The target was the LytR C-terminal domain-containing protein from Ignavibacteria.

Target sequence: MSYNLYSKLLPFNSGNKEIISTNSPTTKIQVEVLNGCGVSGIANRLTDFLREKSFDVVNMGNYRSFEIDNSIVIDRSGKLIYAQVIADSIGLNRSNIIQQINKEYLLDVTIILGNDYSQLVPLKKRS

Starting nanobody, numbered sequentially along the chain: QVQLQESGGGLVQAGGSLRLSCAASGRTSSILIMGWFRQAPGKEREFVAAISRSGDRTNYADSVKGRFTISRDNAKNTVYLQMNSLKPEDTAVYYCAASEKGLGVGEYDYWGQGTQVTVSS

Predicted structure:
């Protein structure tokens, strides 16, 4: 079947076709986490959080620049709802979602961590 | 190092079929994605199809959906492109490429030499 897409994302629940649903147990949102701020270990910390939330982090790496000021969520697959779920989960404003559809990447969402990383829910400092 | 070797290209009449193979060798455990790209004379290289290391995710360019199928044989580190219902517009050099862990996914680091596919009308 040539179009069996992203209708199933999260652990079991009942759900709607073509949108993110808690009853879509067979397909996880696939994510790439890139360090765009140069803080050692920060991509690993976010990855741990995302995996705990049952997101499928398929790659971690460095962005081509460490001078990203504001973290970005990139919709790679055209399923904007997936990017929205990711942004909400990490506490990033949805206005920081951009769409750059790249079918050859075989992933749904790229996260680029910027210098504002400590404002994201899973990366906030505790004191 | 990863080396990629394509095979299976040739001349075929419109409506026909070909199967391309790409054998990967070397340090293949670091590969995340393998894919096929093509370049027709005078045109830029374009994406055709990609498959994840596990084989559980695939994607295709719109122009080939329903006609081309990418698959892999994990035991042989080989990726296949089954091309059916070929059209003259599919005439191109087809390249196998691989993307490695630890870099941005869209940075295909390894490329084969290419195999010519010619579809006659």
């Amino acid at each position: 079947m040539s179009y069996n897409l992203y209708s199933k994302l999260l652990p079991f629940n009942s759900g709607n076709k073509e949108i993110i649903s808690t009853n879509s147990p067979t397909t996880k949102i696939q994510v790439e986490v890139l360090n765009g701020c140069g803080v050692s270990g920060i991509a690993n910390r976010l990855t741990d959080f995302l995996r705990e939330k049952s997101f499928d982090v398929v790659n971690m790496g460095n962005y081509r620049s460490f001078e990203i000021d504001n973290s970005i969520v990139i919709d790679r697959s055209g399923k904007l709802i997936y990017a929205q779920v990711i942004a909400d989960s990490i506490g990033l404003n949805r206005s920081n979602i951009i769409q750059q559809i790249n079918k050859e990447y075989l992933l749904d969402v790229t996260i680029i961590l910027g210098n504002d990383y400590s404002q994201l829910v899973p990366l906030k400092k505790r004191s | 190092q990863v080396q990629l070797q394509e095979s299976g290209g040739g001349l075929v009449q419109a409506g026909g079929s070909l199967r391309l193979s790409c054998a990967a060798s070397g340090r293949t455990s670091s590969i995340l994605i393998m894919g096929w790209f093509r370049q027709a004379p005078g045109k830029e290289r374009e994406f055709v199809a990609a498959i994840s290391r596990s084989g559980d995710r695939t994607n295709y360019a719109d122009s080939v959906k329903g006609r081309f199928t990418i698959s892999r044989d994990n035991a042989k580190n080989t990726v296949y492109l089954q091309m059916n219902s070929l059209k003259p517009e599919d005439t191109a050099v087809y390249y196998c490429a691989a993307s490695e862990k630890g870099l941005g996914v869209g940075e295909y680091d390894y490329w084969g030499q290419g195999t010519q596919v010619t579809v006659s009308s």

All structures and binding effects described here were computed rather than measured.

The first mutation, alanine 50 to tyrosine in the binder's CDR2, made for a far worse predicted binder. Ala50 had rested against target Leu106, and with tyrosine there the complex could not be modelled reliably. The likely explanation was that a space suited to a methyl group had no room for an aromatic ring.

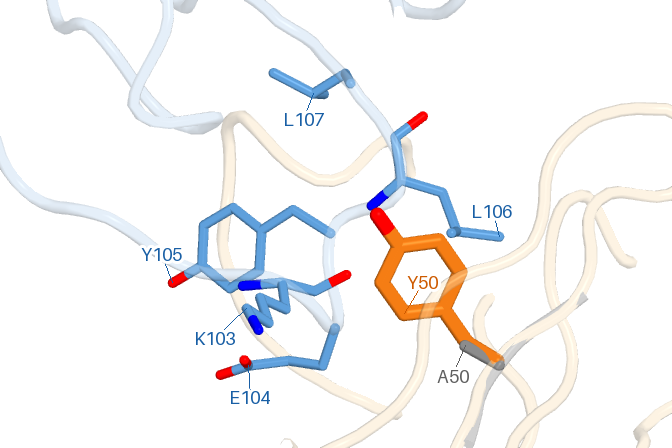
Alanine 50 to tyrosine, overlaid on the earlier pose, with the old side chain gray, the new one orange and target residues Lys103 through Leu107 blue. Each close-up shows one of several predicted models, with close polar atoms joined by dashes; the discussion ignores those that don't recur across predictions.

With arginine 57 to glycine, also in CDR2, computed affinity declined relative to the running best, still the starting design. Arg57 had lain along target Gln30, hydrogen bonded to it and to the Leu106 backbone, and formed a salt bridge with target Asp108. The mutant gave no trustworthy pose. Losing those interactions presumably outweighed any relief from repulsion by nearby target Lys79.

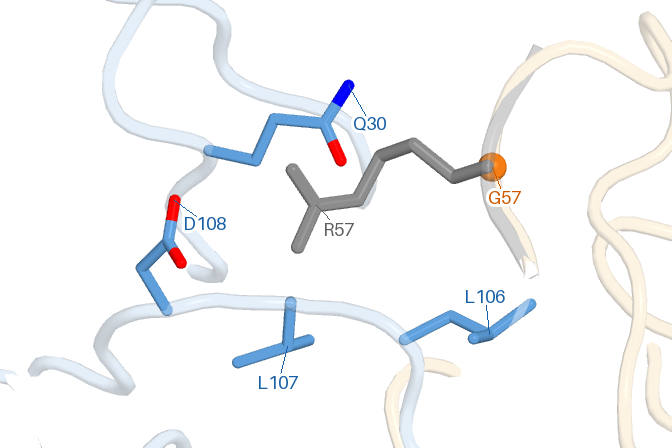
Arginine 57 to glycine, overlaid on the earlier pose, with target Gln30, Leu106, Leu107 and Asp108.

For leucine 103 to lysine in CDR3, the predicted verdict was an improved binder, and this mutant became the running best. Both residues hydrogen bonded to target Asn59 through their backbone, which does not require a particular side chain. Elsewhere, binder Arg57 actually lost its salt bridge to target Asp108, so the contacts did not explain the gain.

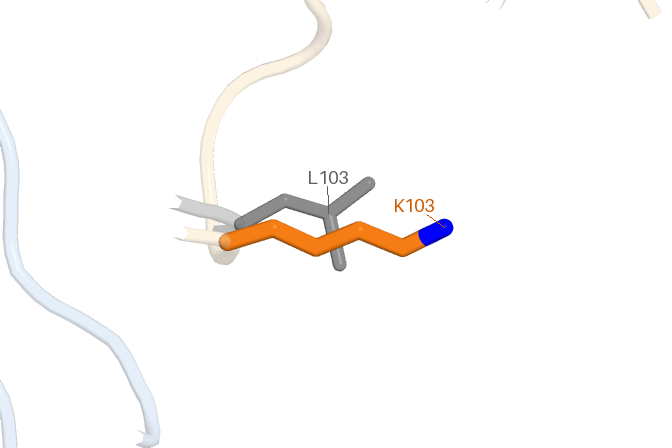
Leucine 103 to lysine, with no target residue near enough to be drawn.

Once glycine 104 to glutamine was added in CDR3, binding was expected to stay level with the running best. The glycine had only grazed target Glu32, Leu34, Asn59 and Asn62, whereas the glutamine settled against Leu34. That packing may have been just enough to pay for ordering a long, flexible side chain. This mutant was not kept.

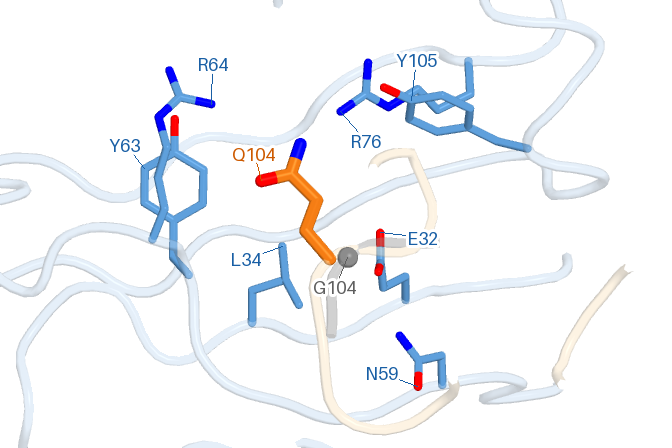
Glycine 104 to glutamine, among target residues including Glu32, Leu34, Asn59 and Tyr63.

Set against the running best, a mutant combining arginine 53 to tryptophan with glycine 104 to glutamine was predicted to bind tighter, and both mutations were carried forward. Binder Gln104 now lay against target Tyr63 as well as Leu34, while CDR2 position 53 made no consistent contact before or after. Since the glutamine alone had been neutral, the tryptophan seemed to matter, by itself or in combination, but no direct interaction showed how.

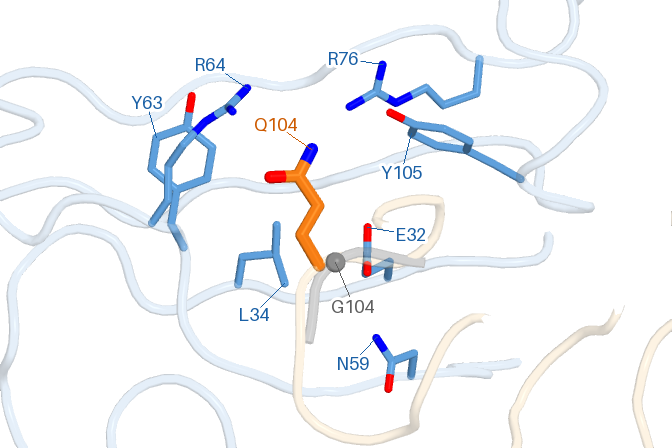
Glycine 104 to glutamine in the double mutant, with target residues including Leu34, Tyr63 and Arg64.

Isoleucine 33 to methionine in CDR1, together with glycine 106 to arginine in CDR3, made for a worse binder in the prediction. Met33 covered target Tyr105 and Leu106 as the isoleucine had. Arg106 gained a backbone hydrogen bond to target Tyr105, which the glycine had merely brushed, and binder Gln104 gained a bond to the backbone of target Arg64. However, the new arginine also put positive charge beside Arg64. Repulsion was a plausible cause, though the two mutations could not be separated.

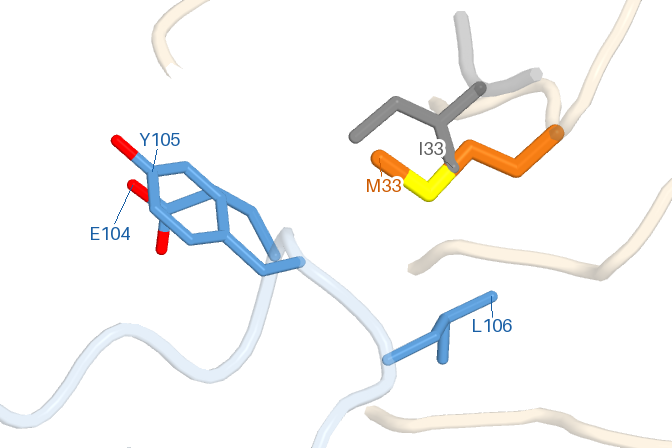
Isoleucine 33 to methionine, beside target Glu104, Tyr105 and Leu106.

With lysine 101 to leucine and valine 105 to isoleucine, both in CDR3, modelled affinity fell far below the running best. Position 101 stayed peripheral, skimming target Asn59 and, as leucine, Val58 too. Ile105 kept the valine's backbone hydrogen bond to target Glu32 and its packing against Glu32, Tyr105 and Leu107, and also reached Asn59. The contacts offered no clear reason for so large a loss, although the extra carbon may have crowded a snug site.

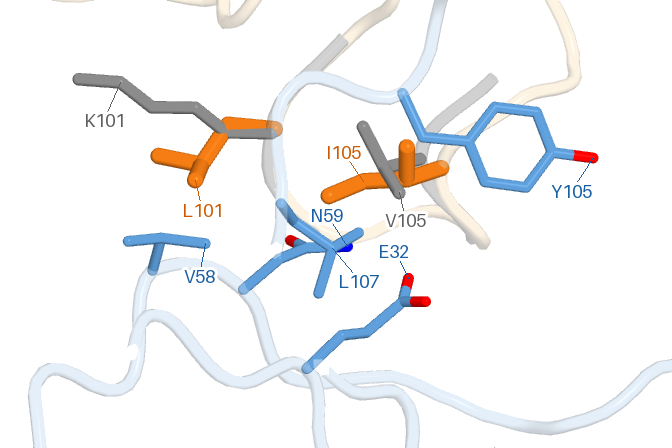
Valine 105 to isoleucine and lysine 101 to leucine, with the old binder overlaid on the new pose, near target Glu32, Val58, Asn59, Tyr105 and Leu107.

For tyrosine 108 to histidine in CDR3, the computed verdict was a better binder, which became the running best. Tyr108 had leaned on target Glu104 and hydrogen bonded to its backbone, whereas His108 made no lasting contact. Instead, binder Phe37, in the framework, and Ala50 both gained packing against Glu104. Withdrawing the larger ring perhaps let that part of the target helix sit closer to the body of the nanobody.

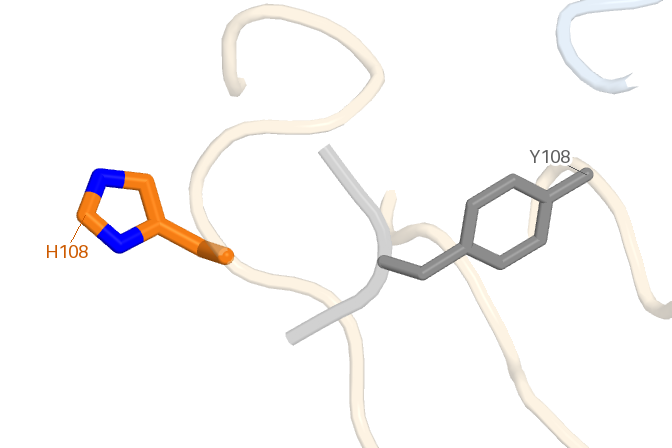
Tyrosine 108 to histidine, with the old binder overlaid on the new pose and no target residue close enough to draw.

With isoleucine 51 to valine in CDR2, binding was expected to remain about level, and the running best was retained. Either residue made only glancing contact with target Leu106, which probably explained why removing one carbon mattered little. Neighbouring binder Ala50 lost its contact with target Glu104 at no evident cost.

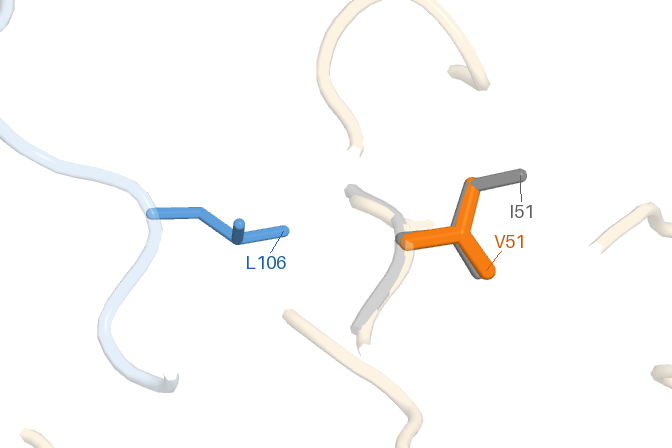
Isoleucine 51 to valine, near target Leu106.

Compared with the running best, the CDR1 mutant carrying leucine 32 to serine and isoleucine 33 to threonine was predicted to bind far more weakly. Leu32 had sat against target Asn59, but the serine held no contact. Thr33 still reached target Leu106 but gave up Tyr105. Two smaller, polar residues probably removed too much hydrophobic packing, even though binder Val105 picked up a contact with target Asn59. Their individual shares were unknown.

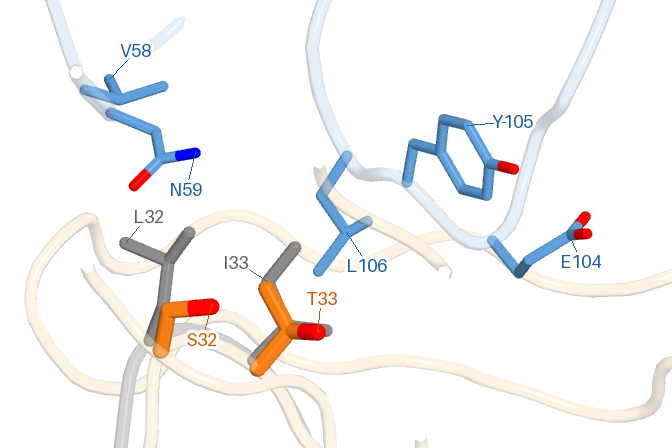
Isoleucine 33 to threonine and leucine 32 to serine, with target residues including Asn59, Tyr105 and Leu106.

Glycine 106 to aspartate in CDR3 made for a poorer predicted binder. On contacts alone this was surprising: where the glycine had hardly met target Tyr105, the aspartate packed against it and formed a salt bridge with target Arg64, which binder Gln104 now touched as well. Mutants carrying either charge at 106 had now fared worse, albeit with a second mutation in the arginine's case. The loop may have needed glycine's backbone freedom, or desolvating a charge there may have cost too much.

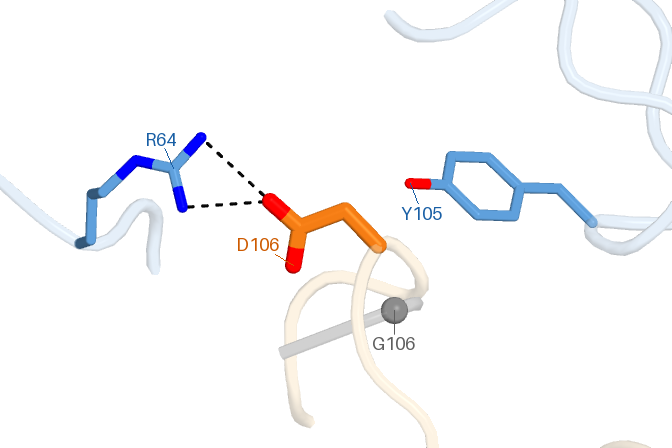
Glycine 106 to aspartate, beside target Arg64 and Tyr105.

For serine 99 to isoleucine plus histidine 108 to phenylalanine, both in CDR3, calculated affinity dropped relative to the running best. Neither original residue had engaged the target consistently. Ile99 just reached target Tyr105, Phe108 pressed on target Glu104, and binder Gly106 gained a backbone hydrogen bond to Tyr105. Meanwhile, binder Phe37 lost target Glu104 and binder Phe47 lost target Lys103, suggesting that the pair had traded useful framework packing for less valuable loop contacts.

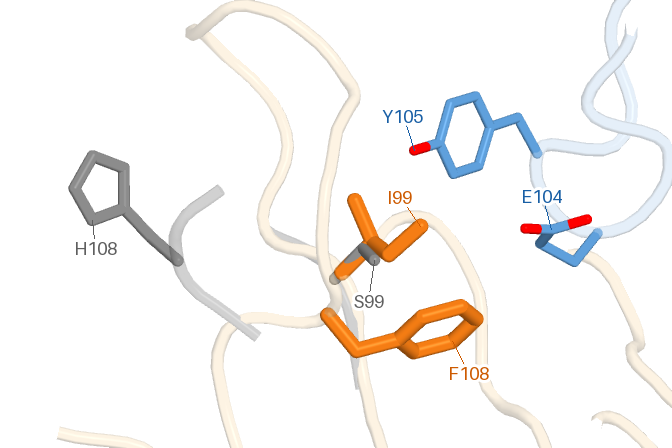
Histidine 108 to phenylalanine and serine 99 to isoleucine, with the old binder overlaid on the new pose, near target Glu104 and Tyr105.

For serine 52 to tyrosine in CDR2 with lysine 103 to asparagine in CDR3, the predicted verdict was a severely impaired binder. Asn103 preserved the backbone hydrogen bond to target Asn59. Ser52 had scarcely touched target Leu106, whereas the tyrosine packed against target Val58 and Leu106 and hydrogen bonded to Gln30 and the Leu106 backbone. But the pose moved, and the binder's framework Asn59 lost its packing against target Lys103. The bulky ring may have levered the nanobody out of position, though neither mutation was tested alone.

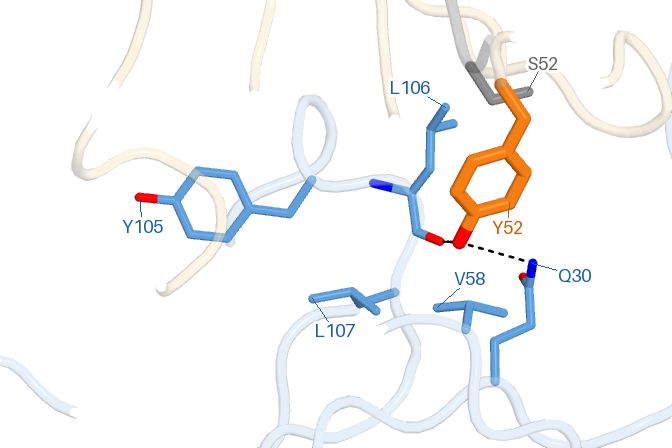
Serine 52 to tyrosine, with target Gln30, Val58, Tyr105, Leu106 and Leu107.

When histidine 108 to phenylalanine was made on its own, binding was expected to decrease relative to the running best. Unlike the histidine, Phe108 again lay against target Glu104, and this time binder Ala50 lost its contact there. Phenylalanine could therefore have accounted for the decline seen alongside Ile99. Both it and tyrosine touched Glu104 and did worse than histidine, consistent with a large ring competing with other binder residues for that surface.

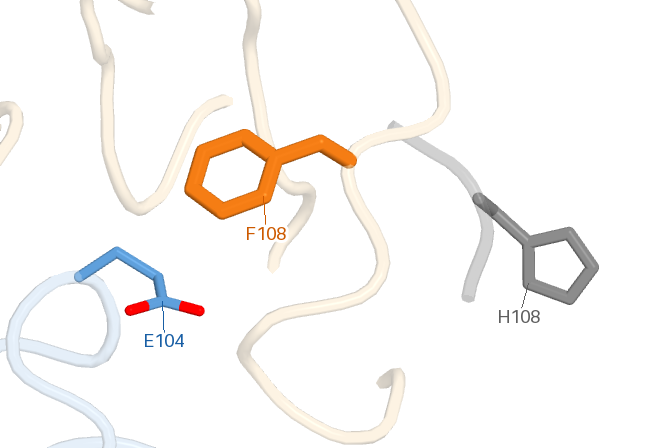
Histidine 108 to phenylalanine, with the old binder overlaid on the new pose, beside target Glu104.

The mutant with serine 52 to glycine in CDR2 and glycine 102 to asparagine in CDR3 was predicted to bind about as well as the running best, and was not adopted. Position 52 remained at the fringe of target Leu106, and Asn102 kept the backbone hydrogen bond to target Asn59. Both mutations appeared to be tolerated, unless opposing effects had cancelled.

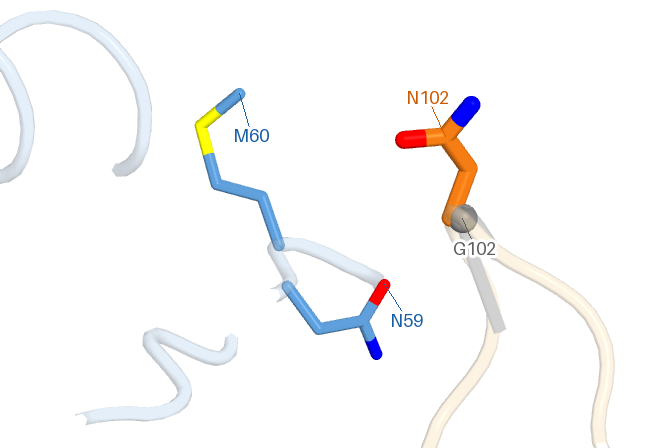
Glycine 102 to asparagine, next to target Asn59 and Met60.

Glycine 102 to isoleucine made for a much worse predicted binder. The glycine's backbone had hydrogen bonded to Asn59 on a target strand, and the mutant yielded no dependable model of the complex. Because asparagine had seemed acceptable here, simply having a side chain was unlikely to be the problem. More probably, isoleucine's branching next to the backbone strained the loop or collided with the strand.

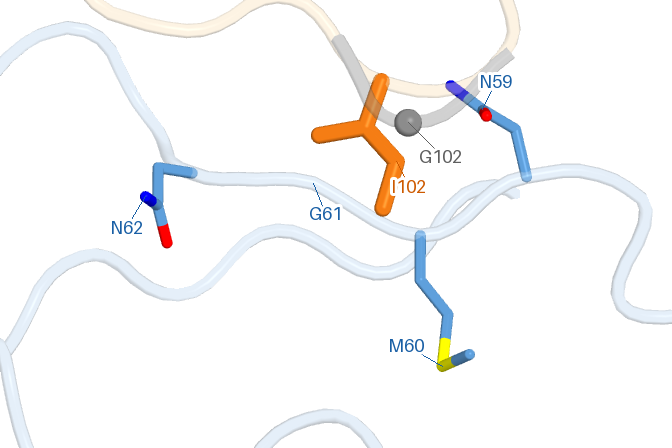
Glycine 102 to isoleucine, overlaid on the earlier pose, with target Asn59, Met60, Gly61 and Asn62.

The best design overall thus carried arginine 53 to tryptophan, leucine 103 to lysine, glycine 104 to glutamine and tyrosine 108 to histidine. It was predicted to bind far better than the starting nanobody, with moderate confidence in the modelled interface.

Final sequence: QVQLQESGGGLVQAGGSLRLSCAASGRTSSILIMGWFRQAPGKEREFVAAISWSGDRTNYADSVKGRFTISRDNAKNTVYLQMNSLKPEDTAVYYCAASEKGKQVGEHDYWGQGTQVTVSS

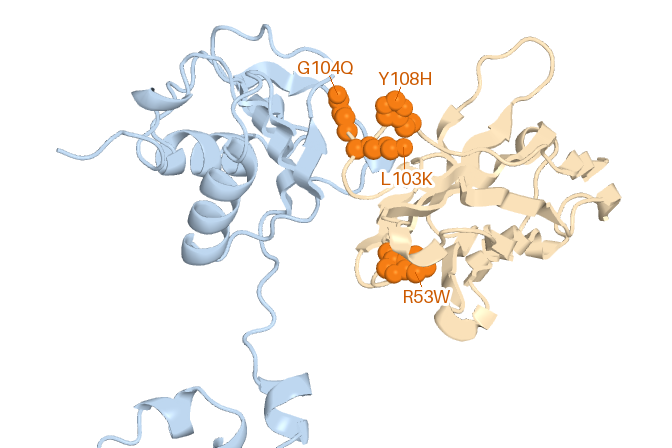
The whole final complex, with the target pale blue, the binder pale orange and the side chains that differ from the start as orange spheres.

Against this target, the predictions favored closely fitted hydrophobic side chains on the stretch from target Lys103 to Leu107, supplied by binder Ile33, Phe37, Phe47, a small Ala50 and Val105, with binder Leu32 covering target Asn59. They also favored a CDR3 backbone able to hydrogen bond to target Asn59 from positions 102 and 103, and to target Glu32 from position 105. Polar contacts completed the final model: binder Arg57 with target Gln30 and, once again, Asp108; binder Asn59 and Asp62 with target Lys103; and binder Glu107 with target Arg64. Of those binder residues, only Arg57 was tested by mutation.

Elsewhere on the binder, the predictions preferred lysine at 103, glutamine at 104 paired with tryptophan at 53, glycine at 106, and histidine over a larger ring at 108. They disfavored tyrosine at 50, glycine at 57, isoleucine at 102 and aspartate at 106. On the weaker evidence of double mutants, they also argued against small polar residues at 32 and 33, tyrosine at 52 and isoleucine at 105. Added contacts often came with weaker predicted binding, so preserving the existing fit appeared to matter more than reaching for new interactions.